# Reshaping a minibinder for a Streptomyces Panacea domain protein

Our target was the antitoxin SocA-like Panacea domain-containing protein from Streptomyces.

Target sequence: MLGTIQRLILRTYWAAAKRSYQNGQYADYGSPDWCALPLEDPRKMAGMVAFAELWRRYGDEIAEDLNRQLAHPEPLWQRATPEAFAKVARQFQQQRREAA

Starting minibinder: MRRLRRSEEAVEAEYERTKSRAERLVERLKRSGEDDLAELLEGGMDFAIEEAERMRRGARSEAARIILLQFAVDLIEQIIALVRKVRR

This is the structural model for those sequences.
């Protein structure tokens, strides 16, 4: 019983993560809510998929905006962590959505 | 800009080390008959590699390349952690 349920979850894990992403059921990659999700929760991987999709769609624009920000001596550019870059990418997407 | 530039080679080296570690873990899982866990880890690696190669093929900015390499490392590490948690 115990190992069987876990094996079933693992076999369908990627499909569940895709559905969670498509349904908007995820936390922003690197956020405290994302970090609090259990490893086996497909919503955790869905947040990583959303991050990758943002960079696939808008990577050039985000990179140019980040390069401008990193030219400043502000603490932001000393942050080379995934959560810092996820935050910048999310703010960029939110600004674009609101401007549309 | 100089500070972001100093990390690209280091991140690429970390990425290659992480891939090699994951590949060795996949081999060990297959030898132990834990094919479900091996398939999960391989799926995560395939996704991470595909995203990294997409960036390299596009000749994208150094910042975007570093971010996606760091993402690929983090993705593989998360899958490794999940595999280790459920392994019994």
């Amino acid at each position: 019983m115990l190992g069987t349920i876990q094996r079933l979850i693992l076999r369908t894990y990627w499909a569940a993560a895709k559905r969670s992403y498509q349904n908007g059921q995820y936390a922003d990659y690197g956020s405290p809510d994302w970090c609090a999700l259990p490893l086996e929760d497909p919503r955790k991987m869905a947040g990583m998929v959303a991050f990758a999709e943002l960079w696939r769609r808008y990577g050039d624009e985000i990179a140019e905006d980040l390069n401008r920000q990193l030219a400043h001596p502000e603490p932001l550019w000393q942050r080379a962590t995934p959560e810092a870059f996820a935050k910048v990418a999310r703010q960029f997407q939110q600004q674009r959505r609101e401007a549309a | 800009m100089r500070r972001l530039r100093r990390s690209e080679e280091a991140v690429e080296a970390e990425y290659e080390r992480t891939k090699s570690r994951a590949e060795r873990l996949v081999e060990r899982l297959k030898r132990s008959g834990e094919d479900d866990l091996a398939e999960l880890l391989e799926g995560g690696m395939d996704f991470a590699i595909e995203e990294a190669e997409r960036m390299r093929r596009g000749a994208r900015s150094e910042a975007a390349r570093i971010i996606l390499l760091q993402f690929a490392v983090d993705l593989i590490e998360q899958i490794i952690a999940l595999v280790r948690k459920v392994r019994r």

Nothing here was measured; every structure and binding effect was predicted by computation.

## Round 1: S61→E and Q70→N

The binder swaps S61→E, in a loop, and Q70→N, in helix 3, were evaluated together, and the predicted effect on binding was strongly favorable. Serine had only grazed the target's A63 and N67, whereas the longer glutamate rested against both. Position 70 traded a faint contact with target F85 for packing against P82 and a hydrogen bond from its own backbone to Y29.

The whole binder also shifted, bringing its D36 to the backbone of target M1 and L2 while helix 2 gave up some other contacts. We could credit neither swap alone, and both entered the reference, our best design so far.

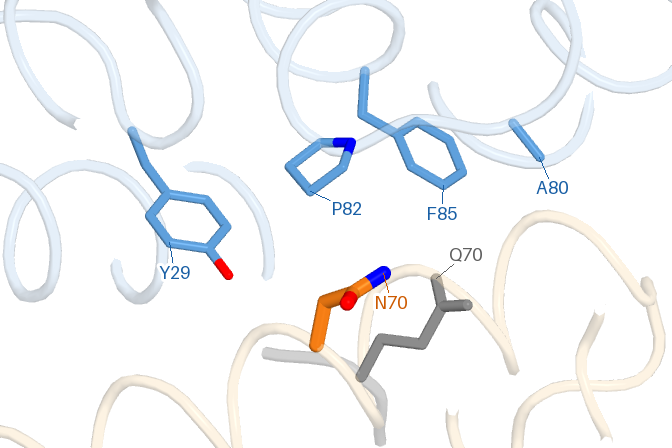
Q70→N near target Y29, P82 and F85, with the old side chain in gray, the new one in orange and target residues in blue. These views use one predicted model apiece and draw its polar contacts as dashes; the text goes by what most predictions agree on, which may be fewer bonds.

## Round 2: L37→I and Q78→V

Built into the reference, L37→I in helix 2 and Q78→V in helix 3 tightened predicted binding. Leucine had leaned on target L2, while glutamine had met K44 and M45 and hydrogen-bonded to the M45 backbone. Both replacements made only glancing contacts.

So where was the gain? Possibly in the rest of the fit, since binder M55 now reached target F51 and binder L75 reached target M48. Both swaps were kept.

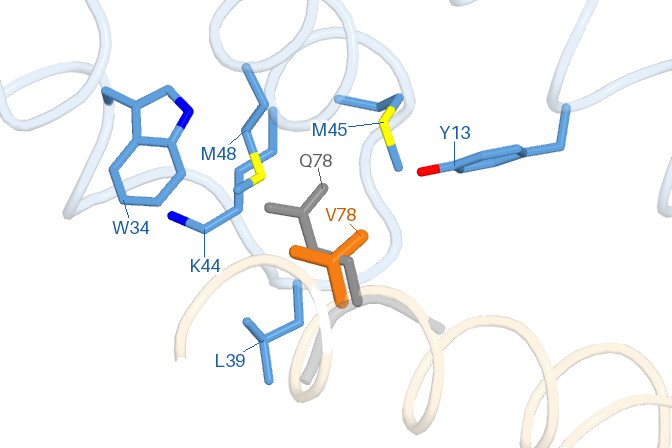
Q78→V among target Y13, L39, K44, M45 and M48.

## Round 3: S7→R and A59→V

With S7→R in helix 1 and A59→V in the loop, predicted affinity climbed. Serine had lacked a steady partner, and arginine just brushed target R79 and A80. Valine lay against target W55 as alanine had, perhaps covering more of the ring. These small changes did not clearly explain the gain, but both swaps joined the reference.

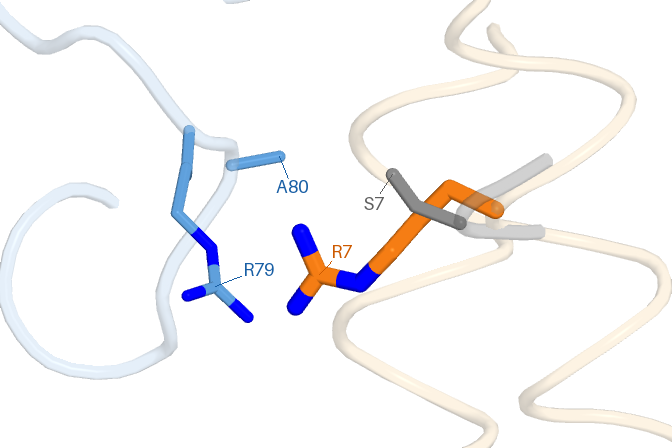
S7→R beside target R79 and A80.

## Round 4: L40→V and F71→Y

Next, L40→V in helix 2 and F71→Y in helix 3 were evaluated, and the computed call was neutral. Valine kept leucine's contact with target L10 and added L2. Tyrosine held phenylalanine's place among target Y29, M48 and F51, adding a hydrogen bond to the M48 backbone. The site apparently had room for a hydroxyl, but the pair brought no net benefit and was set aside.

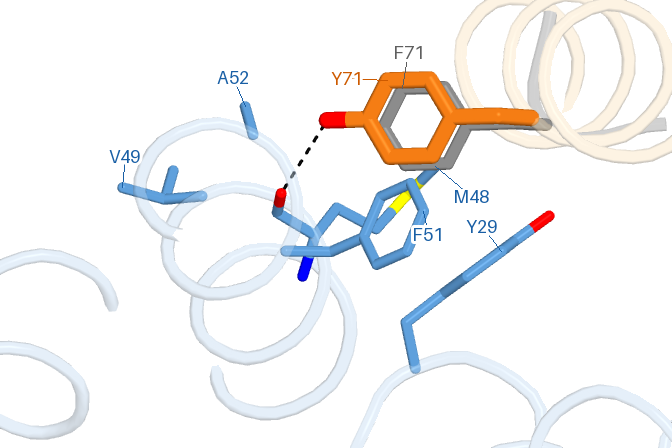
F71→Y among target Y29, M48 and F51.

## Round 5: D36→S and L75→F

Introduced into the reference, D36→S in helix 2 and L75→F in helix 3 greatly loosened modelled binding. Serine touched target L2 but lost aspartate's hydrogen bonds to the M1 and L2 backbone, the kind a carboxylate readily accepts. Phenylalanine met the same target methionines as leucine, M45 and M48, so its bulk found no new partner. Neither swap was kept.

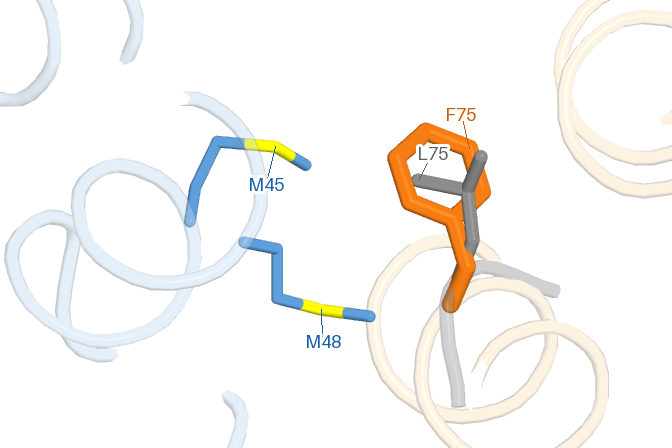
L75→F beside target M45 and M48.

## Round 6: L40→I and L82→D

Where L40→I and L82→D were made, predicted affinity fell sharply. Both leucines, from helices 2 and 3, had rested on target L10. In a shifted pose, isoleucine moved to target Q6 and I9, and aspartate held only Y13. A charge beside this greasy patch was plausibly costly, though its effect was not isolated. The reference stood.

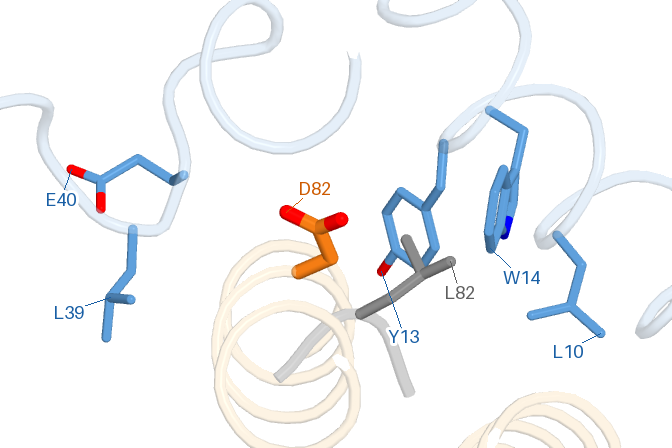
L82→D near target L10, Y13 and W14.

## Round 7: M55→I and A81→Y

For M55→I in helix 2 and A81→Y in helix 3, the binding prediction was strongly unfavorable. The flexible methionine had spanned target F51, A52 and W55; the shorter, branched isoleucine reached only W55. Tyrosine kept alanine's contact with target L39 and added E40, but the pair was dropped.

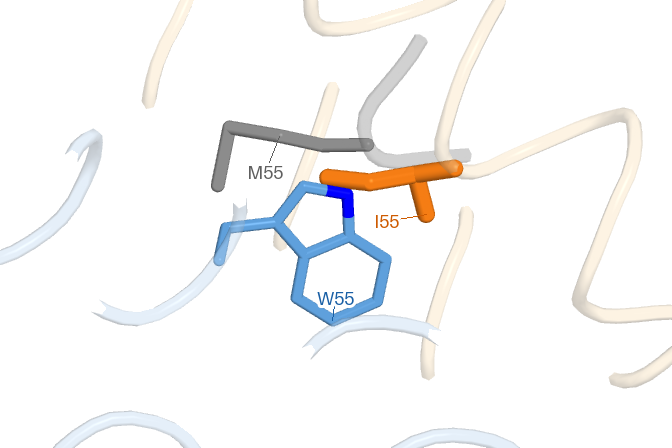
M55→I beside target W55, with the old binder laid onto the new pose.

## Round 8: E62→M and L75→D

Engineered into helix 3, E62→M and L75→D severely weakened predicted binding. The variant could not be placed reliably on the target, leaving us only the old contacts to reason from. Glutamate had merely skimmed target N67, while leucine had nestled against M45 and M48. Burying a carboxylate against those methionines seemed the likelier problem. Both swaps were discarded.

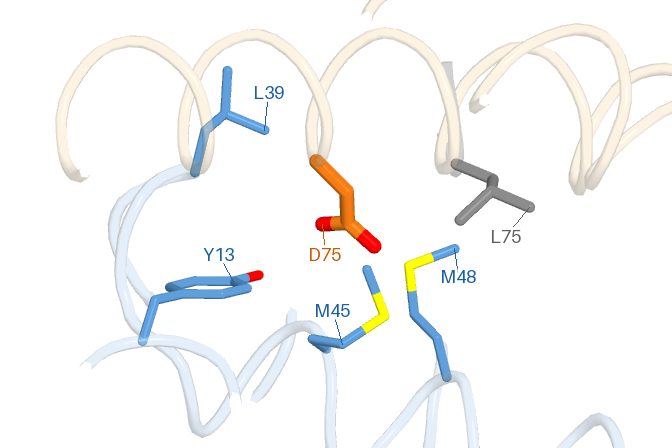
L75→D near target M45 and M48, with the variant laid onto the earlier design's pose.

## Round 9: L68→K and L82→I

With L68→K and L82→I in helix 3, computed affinity dropped steeply. Binder L68 had lain against the rings of target F51 and W55, a surface probably ill suited to a charge, and lysine found no lasting partner. Isoleucine kept target Y13 but lost L10, and the binder shifted. We stayed with the reference.

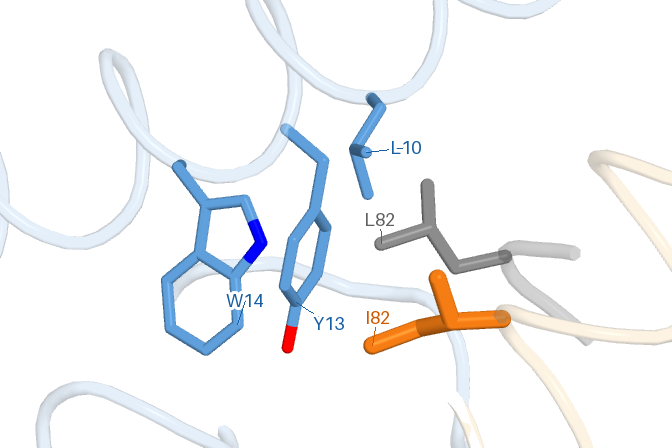
L82→I near target L10, Y13 and W14.

## Round 10: M55→F and N70→F

When M55→F and N70→F were evaluated, the predicted effect was heavily unfavorable. The ring at binder position 55 touched target W55 and G59 but, like isoleucine earlier, gave up F51 and A52. Position 70 kept its backbone bond to target Y29 and gained P82, which binder I67 lost. Extra aromatic surface seemed no substitute for fit, and neither swap survived.

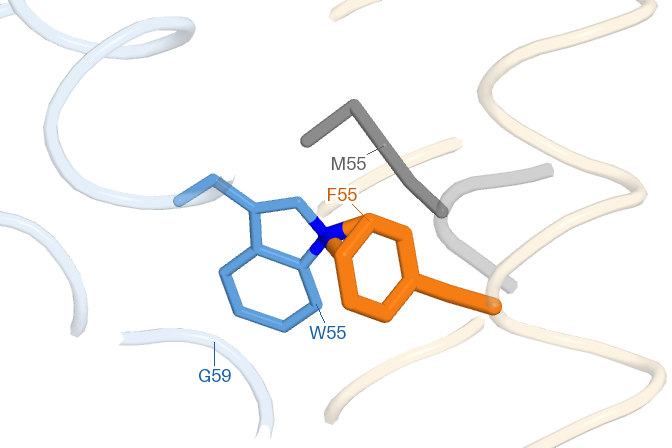
M55→F beside target W55 and G59, with the old binder laid onto the new pose.

## Round 11: D36→Y and F71→L

Placed in the reference, D36→Y and F71→L greatly loosened predicted binding. No dependable bound arrangement emerged. The pair removed both the carboxylate that had bonded to target M1 and L2 and the ring that had sat among Y29, M48 and F51. Either loss could have mattered, and the reference was unchanged.

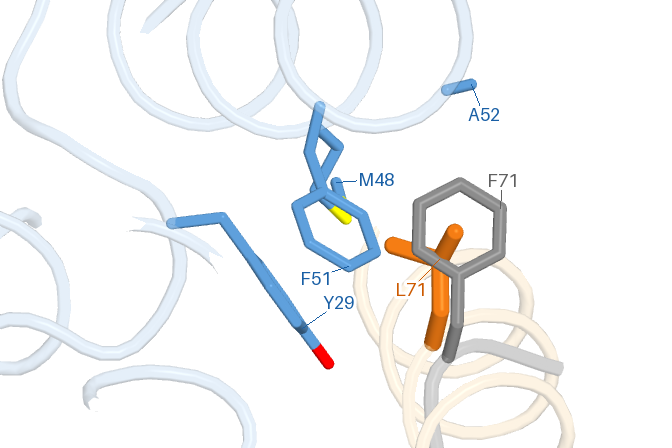
F71→L among target Y29, M48, F51 and A52.

## Round 12: A63→I and L82→M

Where helix 3 received A63→I and L82→M, expected affinity fell a long way. The binder's small alanine had tucked against target L66; isoleucine met L70 and A80 instead. Methionine retained target Y13 but lost L10, just as aspartate and isoleucine had at position 82. That suggested leucine's shape mattered there, beyond its greasiness. The pair was left behind.

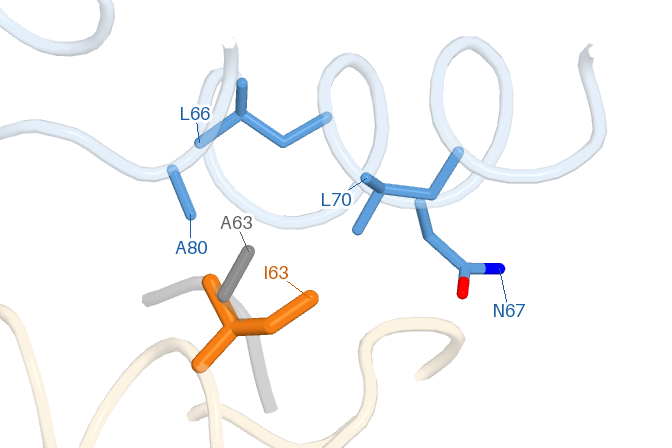
A63→I near target L66, L70 and A80.

## Round 13: A63→P and I67→V

The helix 3 swaps A63→P and I67→V drew a strongly unfavorable binding prediction. The model settled on no trustworthy complex. Proline may have disturbed the helix near target L66, or valine may have been too short to replace an isoleucine that bridged target F51, A80, T81, P82 and F85. Neither went forward.

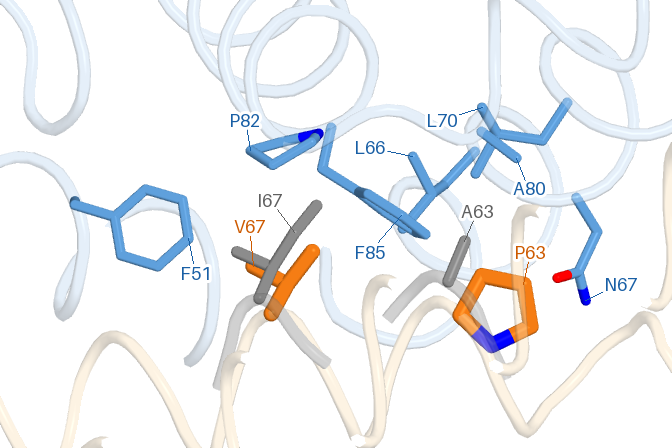
I67→V and A63→P near target F51, L66, A80, P82 and F85.

## Round 14: E61→K and F71→N

Built into the reference, E61→K and F71→N sharply weakened modelled binding. Again the binder's placement was uncertain. Lysine reversed the charge of a residue that had rested on target A63 and N67, and a small polar amide replaced the ring beside target Y29, M48 and F51. Either was a plausible cause, and both were dropped.

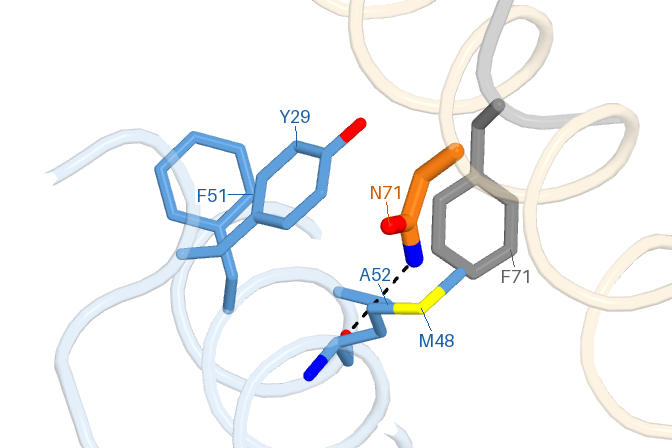
F71→N among target Y29, M48, F51 and A52.

## Round 15: E61→Y and F71→M

With E61→Y and F71→M, predicted affinity plunged. Tyrosine lost glutamate's hold on target A63 and N67. Methionine still reached target Y29, M48 and F51, but the backbone bond to Y29 disappeared. The pose shifted too, separating binder L40 from target L10 and binder M55 from target F51. The reference held.

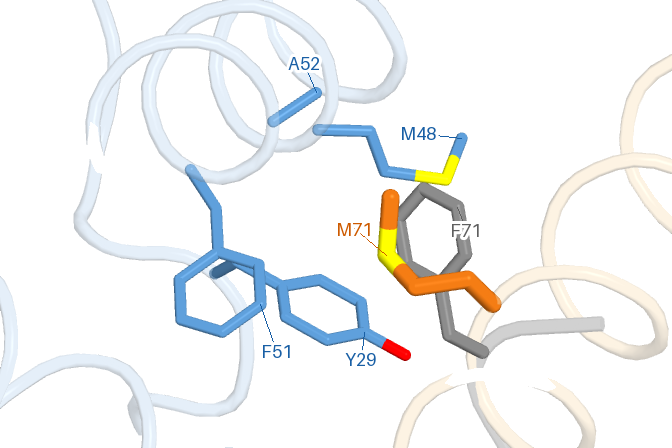
F71→M among target Y29, M48, F51 and A52.

## Round 16: R7→A and N70→Q

R7→A and N70→Q were evaluated together, and the computed call was strongly unfavorable. Alanine lost arginine's light touch on target R79 and A80. The restored glutamine kept the backbone bond to target Y29 and picked up P82 while binder I67 lost it, echoing round 10. Larger residues at 70 may have competed with I67, though these modest changes hardly explained so large a drop. Neither swap was retained.

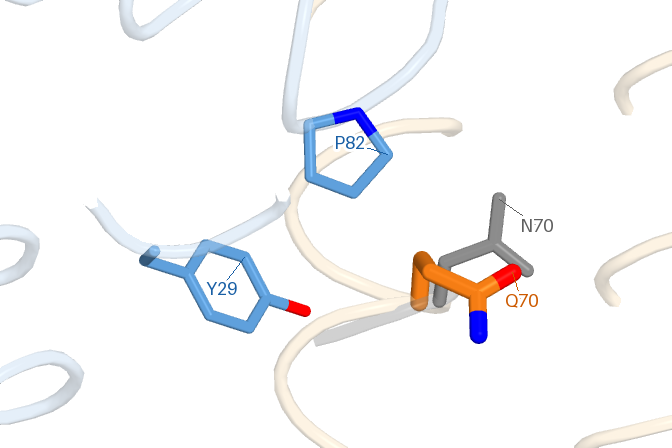
N70→Q beside target Y29 and P82.

## Round 17: I67→Q and L75→M

Engineered into the reference, I67→Q and L75→M greatly loosened predicted binding. Glutamine only grazed target Y29 and F51, giving up isoleucine's broad, largely nonpolar seat. Methionine preserved leucine's contacts with target M45 and M48, so position 67 looked the likelier cause. The pair was set aside.

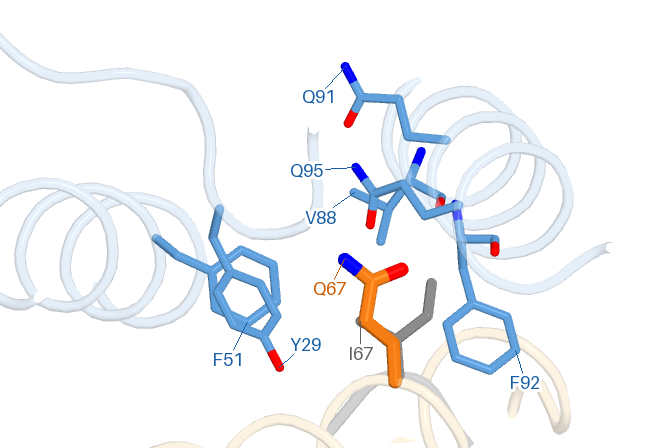
I67→Q near target Y29, F51, V88 and F92, with the old binder laid onto the new pose.

## What the predictions favored

The best design was the reference from round 3, carrying S7→R, L37→I, A59→V, S61→E, Q70→N and Q78→V. It was predicted to bind far better than the start, with a confidently modelled interface.

Final minibinder: MRRLRRREEAVEAEYERTKSRAERLVERLKRSGEDDIAELLEGGMDFAIEEAERMRRGVREEAARIILLNFAVDLIEVIIALVRKVRR

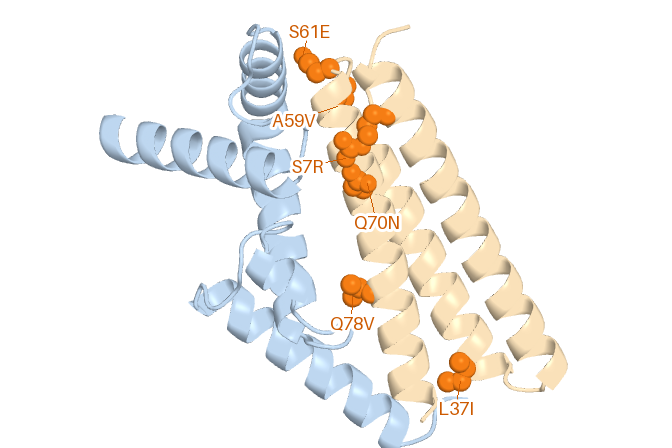
The final complex, with the target in pale blue, the binder in pale orange and side chains changed from the start as orange spheres.

So what did this target want? Swaps always came in pairs, so our lessons about single positions were inferences. The predictions favored a closely fitted hydrophobic face on binder helix 3: I67 between target F51 and the A80 to F85 stretch, L68 on F51 and W55, L75 on M45 and M48, and L82 across L10 and Y13. Binder position 71 suited an aromatic ring, phenylalanine or tyrosine, against target Y29, M48 and F51.

Around that face, they favored the binder's flexible M55 across target F51, A52 and W55, its D36 bonded to the M1 and L2 backbone, and its E61 against A63 and N67, with compact side chains at binder positions 63, 70 and 78. They disfavored designs that put charges or polar amides in place of the hydrophobic anchors, proline at 63, or bulky rings at 55, 70 or 75. Even exchanges between greasy residues often accompanied large predicted losses, so shape appeared to matter alongside hydrophobicity.